# Exploring a nanobody interface with a Flavobacteriaceae RNA-binding protein

The target is an RNA-binding protein, or possibly one domain of it, from unclassified Flavobacteriaceae: MSDEAKKIKSILGEFISKNALTDGIDSARIQESWRELMGENIDAYTKKISLQQDILVVKLTSSILRQELSYGKDKIIEMINESLGKDKVRDIRFV

The starting binder is a 113-residue nanobody, numbered sequentially along its chain: DVQLVESGGGLVQPGGSLRLSCAASESTLGKNSNAWYRQGPGEQRELVAVIFAGGITIYADSVKGRFTISRDNAKNMVYLLMSNLRPEDTAVYYCNRPGSDPWGQGTQVTVSS

Modelled complex:
Amino acid sequence: MSDEAKKIKSILGEFISKNALTDGIDSARIQESWRELMGENIDAYTKKISLQQDILVVKLTSSILRQELSYGKDKIIEMINESLGKDKVRDIRFV
Amino acid sequence: DVQLVESGGGLVQPGGSLRLSCAASESTLGKNSNAWYRQGPGEQRELVAVIFAGGITIYADSVKGRFTISRDNAKNMVYLLMSNLRPEDTAVYYCNRPGSDPWGQGTQVTVSS
């Protein structure tokens, strides 16, 4: 394997690691802002928040709350993306 | 446990206006989301409006453009300003936090000619 092929392989590995770190940072920022944006009562019903590419998956312990928040999906998405400073989240799945 | 007490209901003619009030027992409104719900005769309770801790508001389609939810943290009050009222808005109105199980007695709004 040539020295050029080793260099390309190493550059690709760094690129992949940086993108994974960036996605992890975005997910953590969303989790930190969730309580401030949605409030303590909704946060108390929130079991898990995960960002899967551009879909935010929010696990709630209340079926009524899942239904109520689904009504305002678009406004919630707008609020989260404004908090991130970029258009990262395209959709929310309440589970 | 925070107690939320509804008031301001009454009898009003179609096209009229009414402001409902929700008094909180403690000064924690700014850290929580608050909502108004209603239950008409023989109907299931439905969400009317939400004000999130972050200040964003959401409305049911049936009331959008006619109702306004607002909050005054200094007075520990949440309000629902209802305009252009219709007979279909006749219901008991409840103030609660989204997802909370304990409900107050509500305040009756009757829209009738």

The site is mostly helical. It combines nonpolar target residues, including L37, M38, I42, L65, L69, I76 and M79, with polar ones such as E40, N41, Y45, E68 and K75. The nanobody meets it with its three binding loops, CDR1 to CDR3, and part of its framework.

Structures and outcomes here are computed rather than measured, with each effect resting on how a structure prediction model rates the interface. Every candidate is one substitution in the incumbent, the best design up to that point.

## N32Y

What does a tyrosine do at CDR1 position 32?

Prediction: N32Y is expected to leave affinity about the same, so the starting design remains the incumbent. N32 rests against the target's N41 and hydrogen-bonds to its backbone. Tyrosine gives up that bond but lies against both E40 and N41, while the binder's S33 trades a hydrogen bond with the target's M38 backbone for one with N41. The gains and losses may simply cancel.

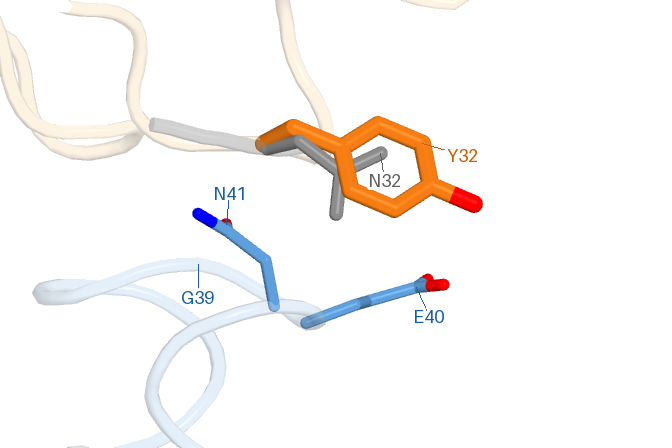
N32Y beside target G39, E40 and N41, with the old side chain in gray, the new one in orange and target residues in blue. Each close-up shows one of several predicted models, with close polar atoms joined by dashes; only those that persist from model to model count as bonds in the text.

## F52W

How does tryptophan compare with phenylalanine at CDR2 position 52?

Prediction: F52W makes the nanobody much less likely to bind, by the model, and is dropped. F52 sits among the target's hydrophobic M38, I42, L69 and I76. The larger ring leaves I42 and L69 for K75 and M79, and the binder's L47 loses touch with target E68. New backbone hydrogen bonds form elsewhere, but they apparently cannot offset a poorer fit.

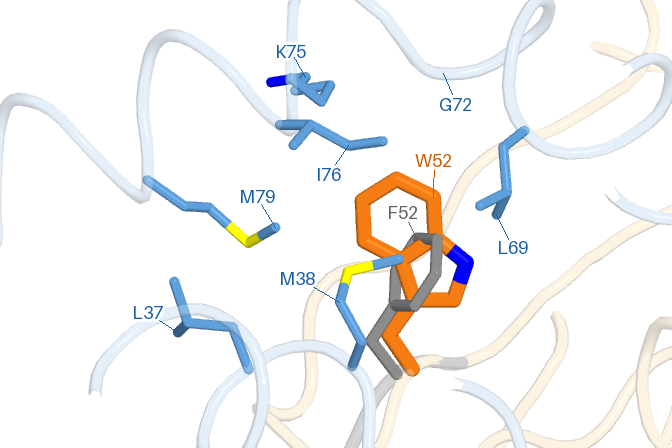
F52W with target M38, L69, K75, I76 and M79.

## G99P

What happens when proline replaces glycine in CDR3?

Prediction: G99P is expected to enhance affinity, and this candidate becomes the incumbent. G99 offers only a backbone hydrogen bond to the target's Y45. Proline loses it but sets its ring against Y45 and L65, and the binder's A53 gains a backbone bond with target L37. Covering nonpolar surface while stiffening the loop plausibly explains the gain.

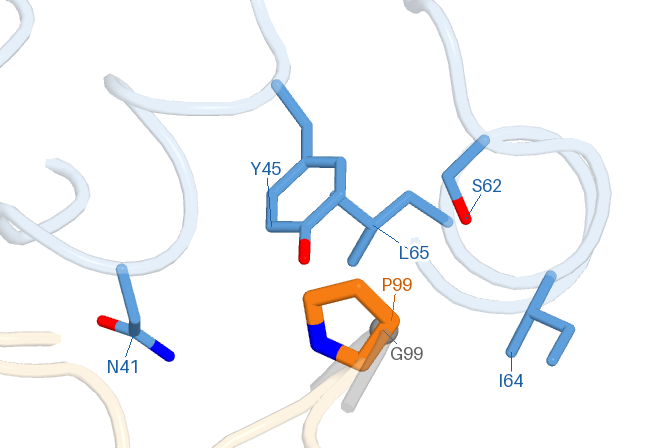
G99P with target Y45, S62, I64 and L65.

## P99N

How does a polar side chain fare in the same spot?

Prediction: A large drop in affinity is expected for P99N, so proline stays. Asparagine touches the target's Y45, restores the backbone bond to it and adds a hydrogen bond to S62. However, contact with L65 disappears, as do the binder's P98 bond to target N41 and its I58 contact with K75. New hydrogen bonds seem a poor exchange for a rigid, nonpolar ring.

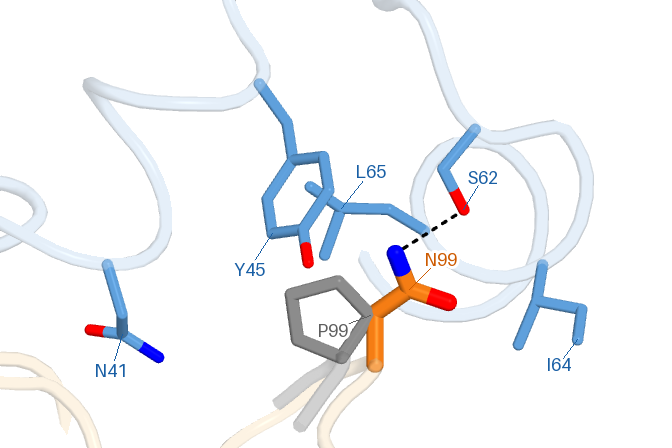
P99N with target Y45, S62, I64 and L65.

## P98F

What does an aromatic ring do one position earlier in CDR3?

Prediction: By the model, P98F is far less likely to bind, and it is set aside. P98 hydrogen-bonds through its backbone to the target's N41. Phenylalanine instead reaches I42, L65 and E68, while the binder's S33 loses its backbone bond to N41 and its contact with I42. Although the binder's P99 now touches N41, the added bulk appears to disrupt the hydrogen bonding around that residue.

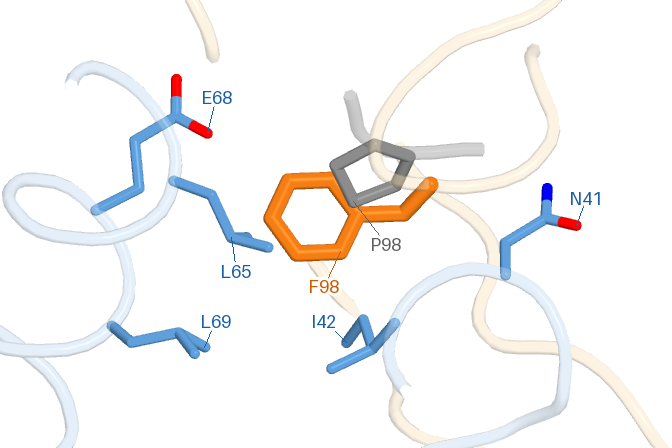
P98F with target N41, I42, L65 and E68.

## I58H

How does histidine compare with isoleucine at CDR2 position 58?

Prediction: I58H is expected to reduce affinity and is not kept. I58 lies against the target's G72 and K75. Histidine keeps G72, touches Y71 and bonds to its backbone, but leaves K75, and the binder's R97 loses contact with target N41. A nonpolar side chain may better suit the exposed helix surface at glycine and the hydrocarbon stem of lysine.

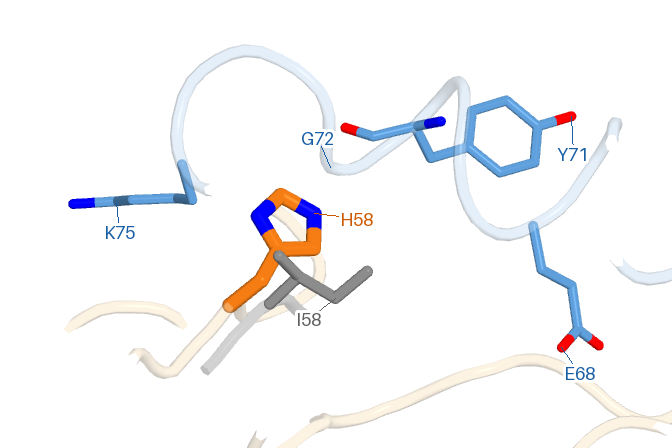
I58H with target Y71, G72 and K75.

## F52W with P99 present

What does tryptophan at 52 do now that CDR3 carries P99?

Prediction: F52W is again expected to reduce affinity sharply, and F52 stays. This time the ring holds the target's M38, L69 and I76 and adds G72, while the binder's A53 loses its backbone bond with L37. Both tryptophan models lack phenylalanine's contact with target I42, which suggests the bigger ring cannot settle in the same way.

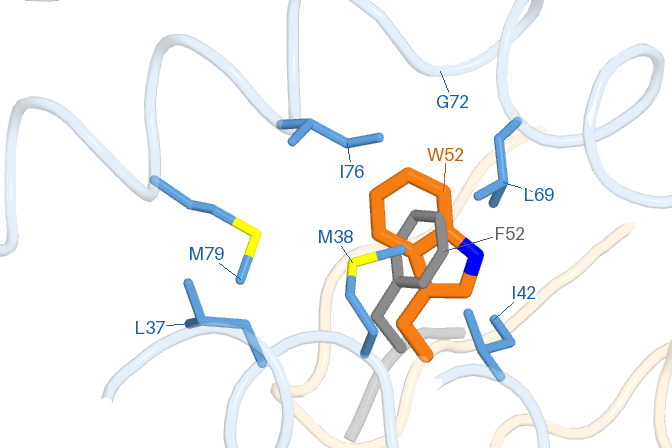
F52W with target M38, I42, L69, G72 and I76.

## P98I

What about a branched aliphatic residue at 98?

Prediction: P98I leaves the binder much less likely to bind, by the model, and is discarded. Isoleucine touches the target's I42 but loses proline's backbone bond to N41. As with phenylalanine, the binder's S33 lets go of I42 and of its backbone bond to N41. The binder's Y37 also stops resting against target E68. Proline's compact shape probably lets CDR1 and CDR3 engage N41 together.

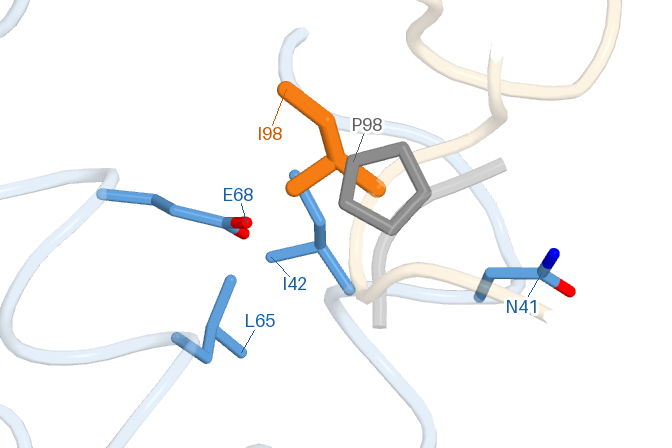
P98I with target N41, I42, L65 and E68.

## S33P

What does proline do at CDR1 position 33?

Prediction: Expected affinity falls steeply with S33P, and serine is retained. S33 hydrogen-bonds to the target's M38 backbone, bonds through its own backbone to N41 and touches I42. The model cannot place the proline variant reliably, so its contacts offer no explanation. Proline lacks both a hydroxyl and a backbone NH and restricts loop shape, any of which could matter.

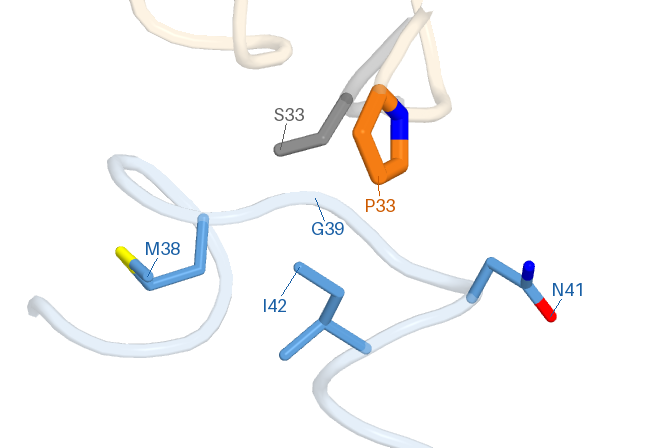
S33P with target M38, G39, N41 and I42.

## P98W

How does the largest side chain fare at 98?

Prediction: The model makes P98W far less likely to bind, and the incumbent stands. P98 has its backbone bond to the target's N41, but the tryptophan variant yields no trustworthy binding arrangement to compare. Crowding is a reasonable guess, given the phenylalanine and isoleucine results.

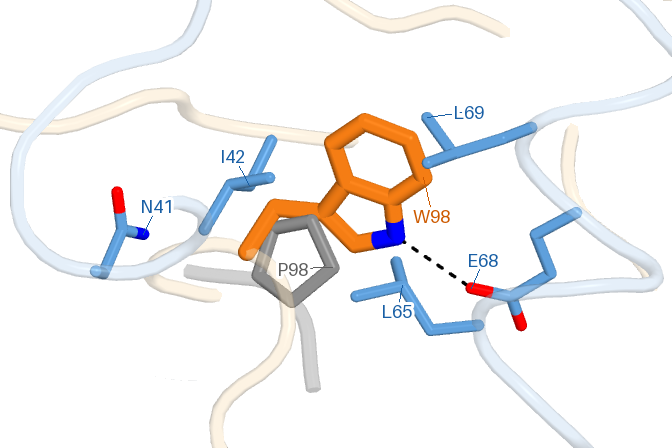
P98W with target N41, I42, L65 and E68.

## S33T

What does an extra methyl group do at 33?

Prediction: S33T is expected to enhance affinity, giving a new incumbent with both T33 and P99. Threonine keeps serine's hydrogen bonds to the target's M38 backbone and N41, and its contact with I42. The unchanged partners do not explain the gain. The methyl may fill space more snugly or steady the hydroxyl.

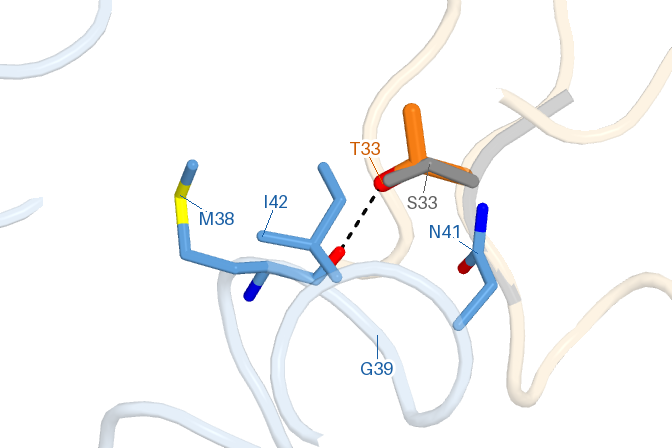
S33T with target M38, G39, N41 and I42.

## Y59Q

What follows from placing glutamine at CDR2 position 59?

Prediction: Y59Q is about as likely to bind as the incumbent, by the model, and is not adopted. Neither tyrosine nor glutamine makes lasting contact with the target, so the aromatic ring probably contributes little to this interface.

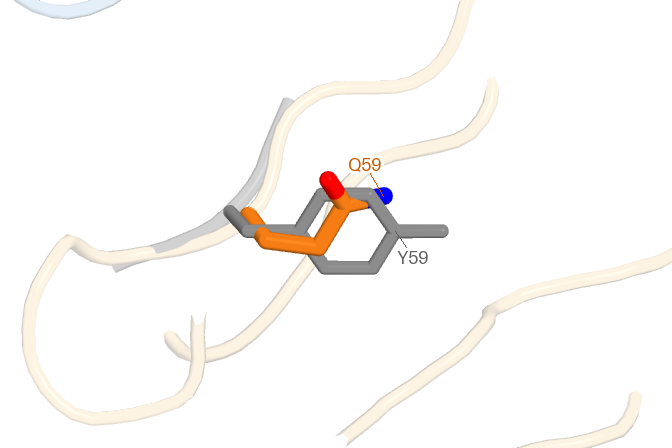
Y59Q, with no target residue near enough to be drawn.

## P99G

What happens if glycine returns to 99 with T33 in place?

Prediction: P99G is expected to reduce affinity greatly, so P99 remains. In the incumbent, proline nestles against the target's Y45, S62, I64 and L65. Glycine replaces all this with a backbone bond to Y45, and the binder's P98 loses its bond to target N41. Asparagine cost that same bond, suggesting that P99 also helps position its neighbor.

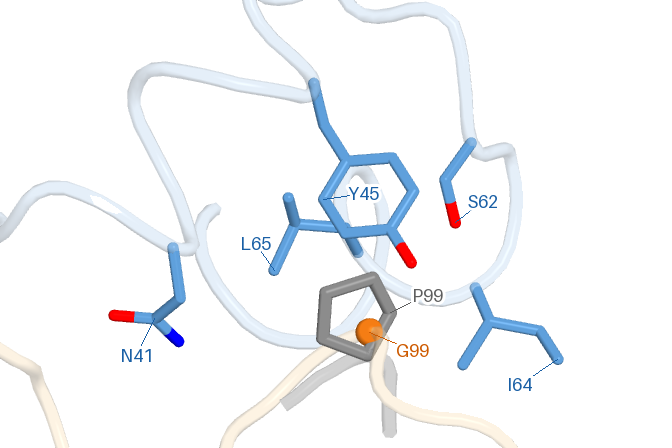
P99G with target Y45, S62, I64 and L65.

## Y59D

How does a negative charge fare at 59?

Prediction: No real change in affinity is expected from Y59D, and tyrosine stays. Where tyrosine has no persistent partner, aspartate only grazes the target's Y71. The charge is probably too peripheral to matter.

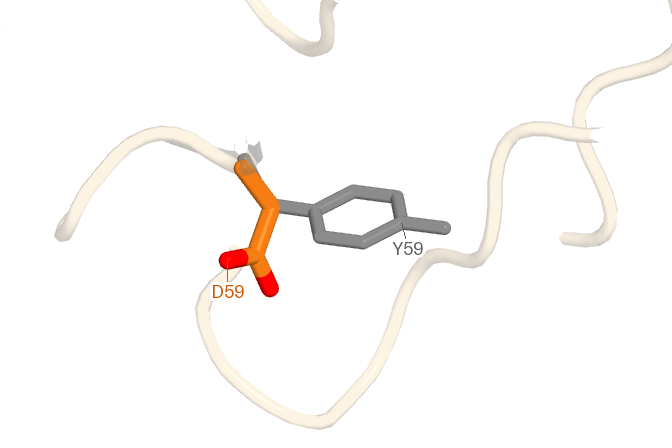
Y59D, with no target residue within drawing range.

## F52L

What does a smaller hydrophobic residue do at 52?

Prediction: F52L is expected to leave affinity roughly unchanged, and the incumbent keeps F52. Leucine retains the target's M38 and M79 but no longer reaches I42, L69 or I76. The binder's L47 gains contact with target Y71, while its I58 loses K75. Since leucine also misses I42, tryptophan's penalty more likely comes from bulk than from that lost contact alone.

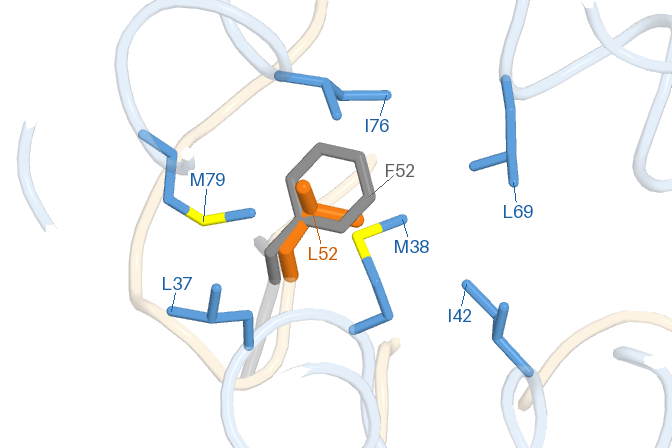
F52L with target M38, I42, L69, I76 and M79.

## G54F

What happens when CDR2's G54 gains an aromatic side chain?

Prediction: By the model, G54F is much less likely to bind, and it is left behind. G54 forms a backbone-to-backbone hydrogen bond with the target's L37. Phenylalanine touches L37 and M79 but loses that bond, and the binder's F52 loses M79. Glycine may permit a close approach or a turn shape that a bulky residue prevents.

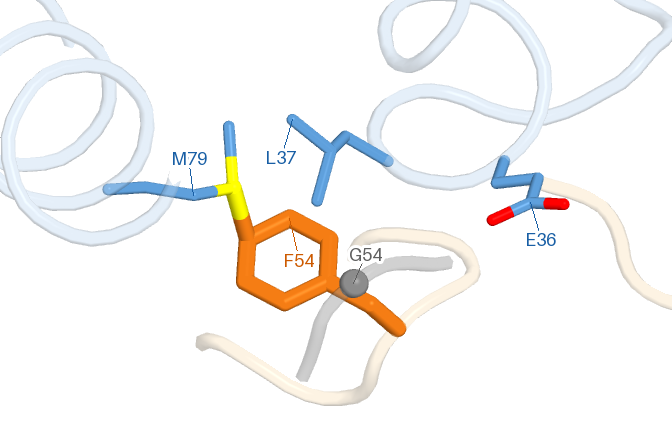
G54F with target E36, L37 and M79.

## Y59P

How does proline behave at 59?

Prediction: Y59P is expected to reduce affinity and is not carried forward. Neither residue engages the target consistently, so contacts do not account for the drop. Because glutamine and aspartate are tolerated, proline may be distorting the backbone beside the binder's I58.

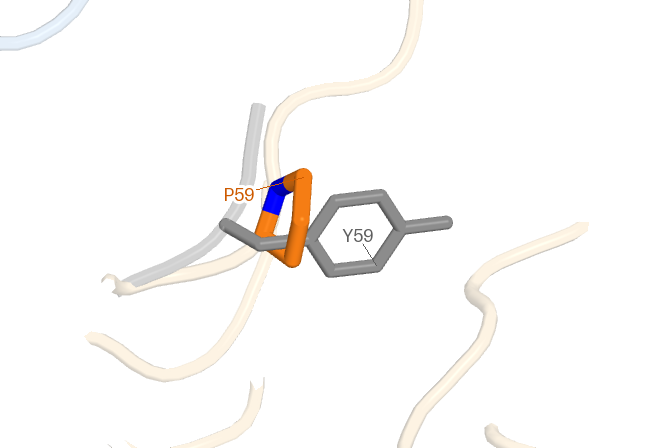
Y59P, with no target residue close enough to show.

## The final design

The best design overall carries S33T and G99P: DVQLVESGGGLVQPGGSLRLSCAASESTLGKNTNAWYRQGPGEQRELVAVIFAGGITIYADSVKGRFTISRDNAKNMVYLLMSNLRPEDTAVYYCNRPPSDPWGQGTQVTVSS

By the model, it is far more likely to bind than the starting nanobody, and its interface is predicted with confidence.

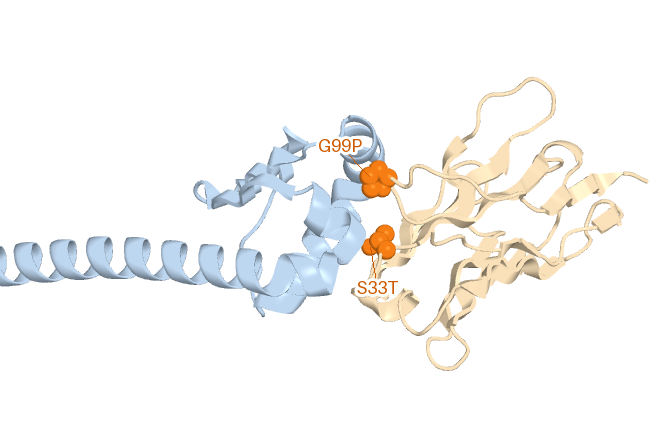
The final complex, with the target in pale blue, the binder in pale orange and the side chains that differ from the start as orange spheres.

## What this target wants from a binder

The predictions favor compact residues that preserve hydrogen bonding around the target's N41. The binder's N32, T33 and P98 all bond there, with R97 alongside and K31 holding neighboring E40. Position 33 does best with threonine's small, hydroxyl-bearing side chain. Proline is favored at both 98 and 99, the latter covering the target's Y45, S62, I64 and L65.

In CDR2, the predictions favor phenylalanine or leucine at 52 against the hydrophobic patch around target M38, glycine at 54 beside L37, and isoleucine at 58 against G72 and K75. The binder's I56 meets target K75 and M79, and its framework Y37 and L47 meet E68, though none of these binder positions was varied. Position 32 tolerates tyrosine, and 59 tolerates glutamine or aspartate.

The predictions argue against extra bulk at binder positions 52, 54 and 98, proline at 33 or 59, histidine at 58, and glycine or asparagine at 99. Here a new contact is often outweighed when it comes at the cost of the existing fit.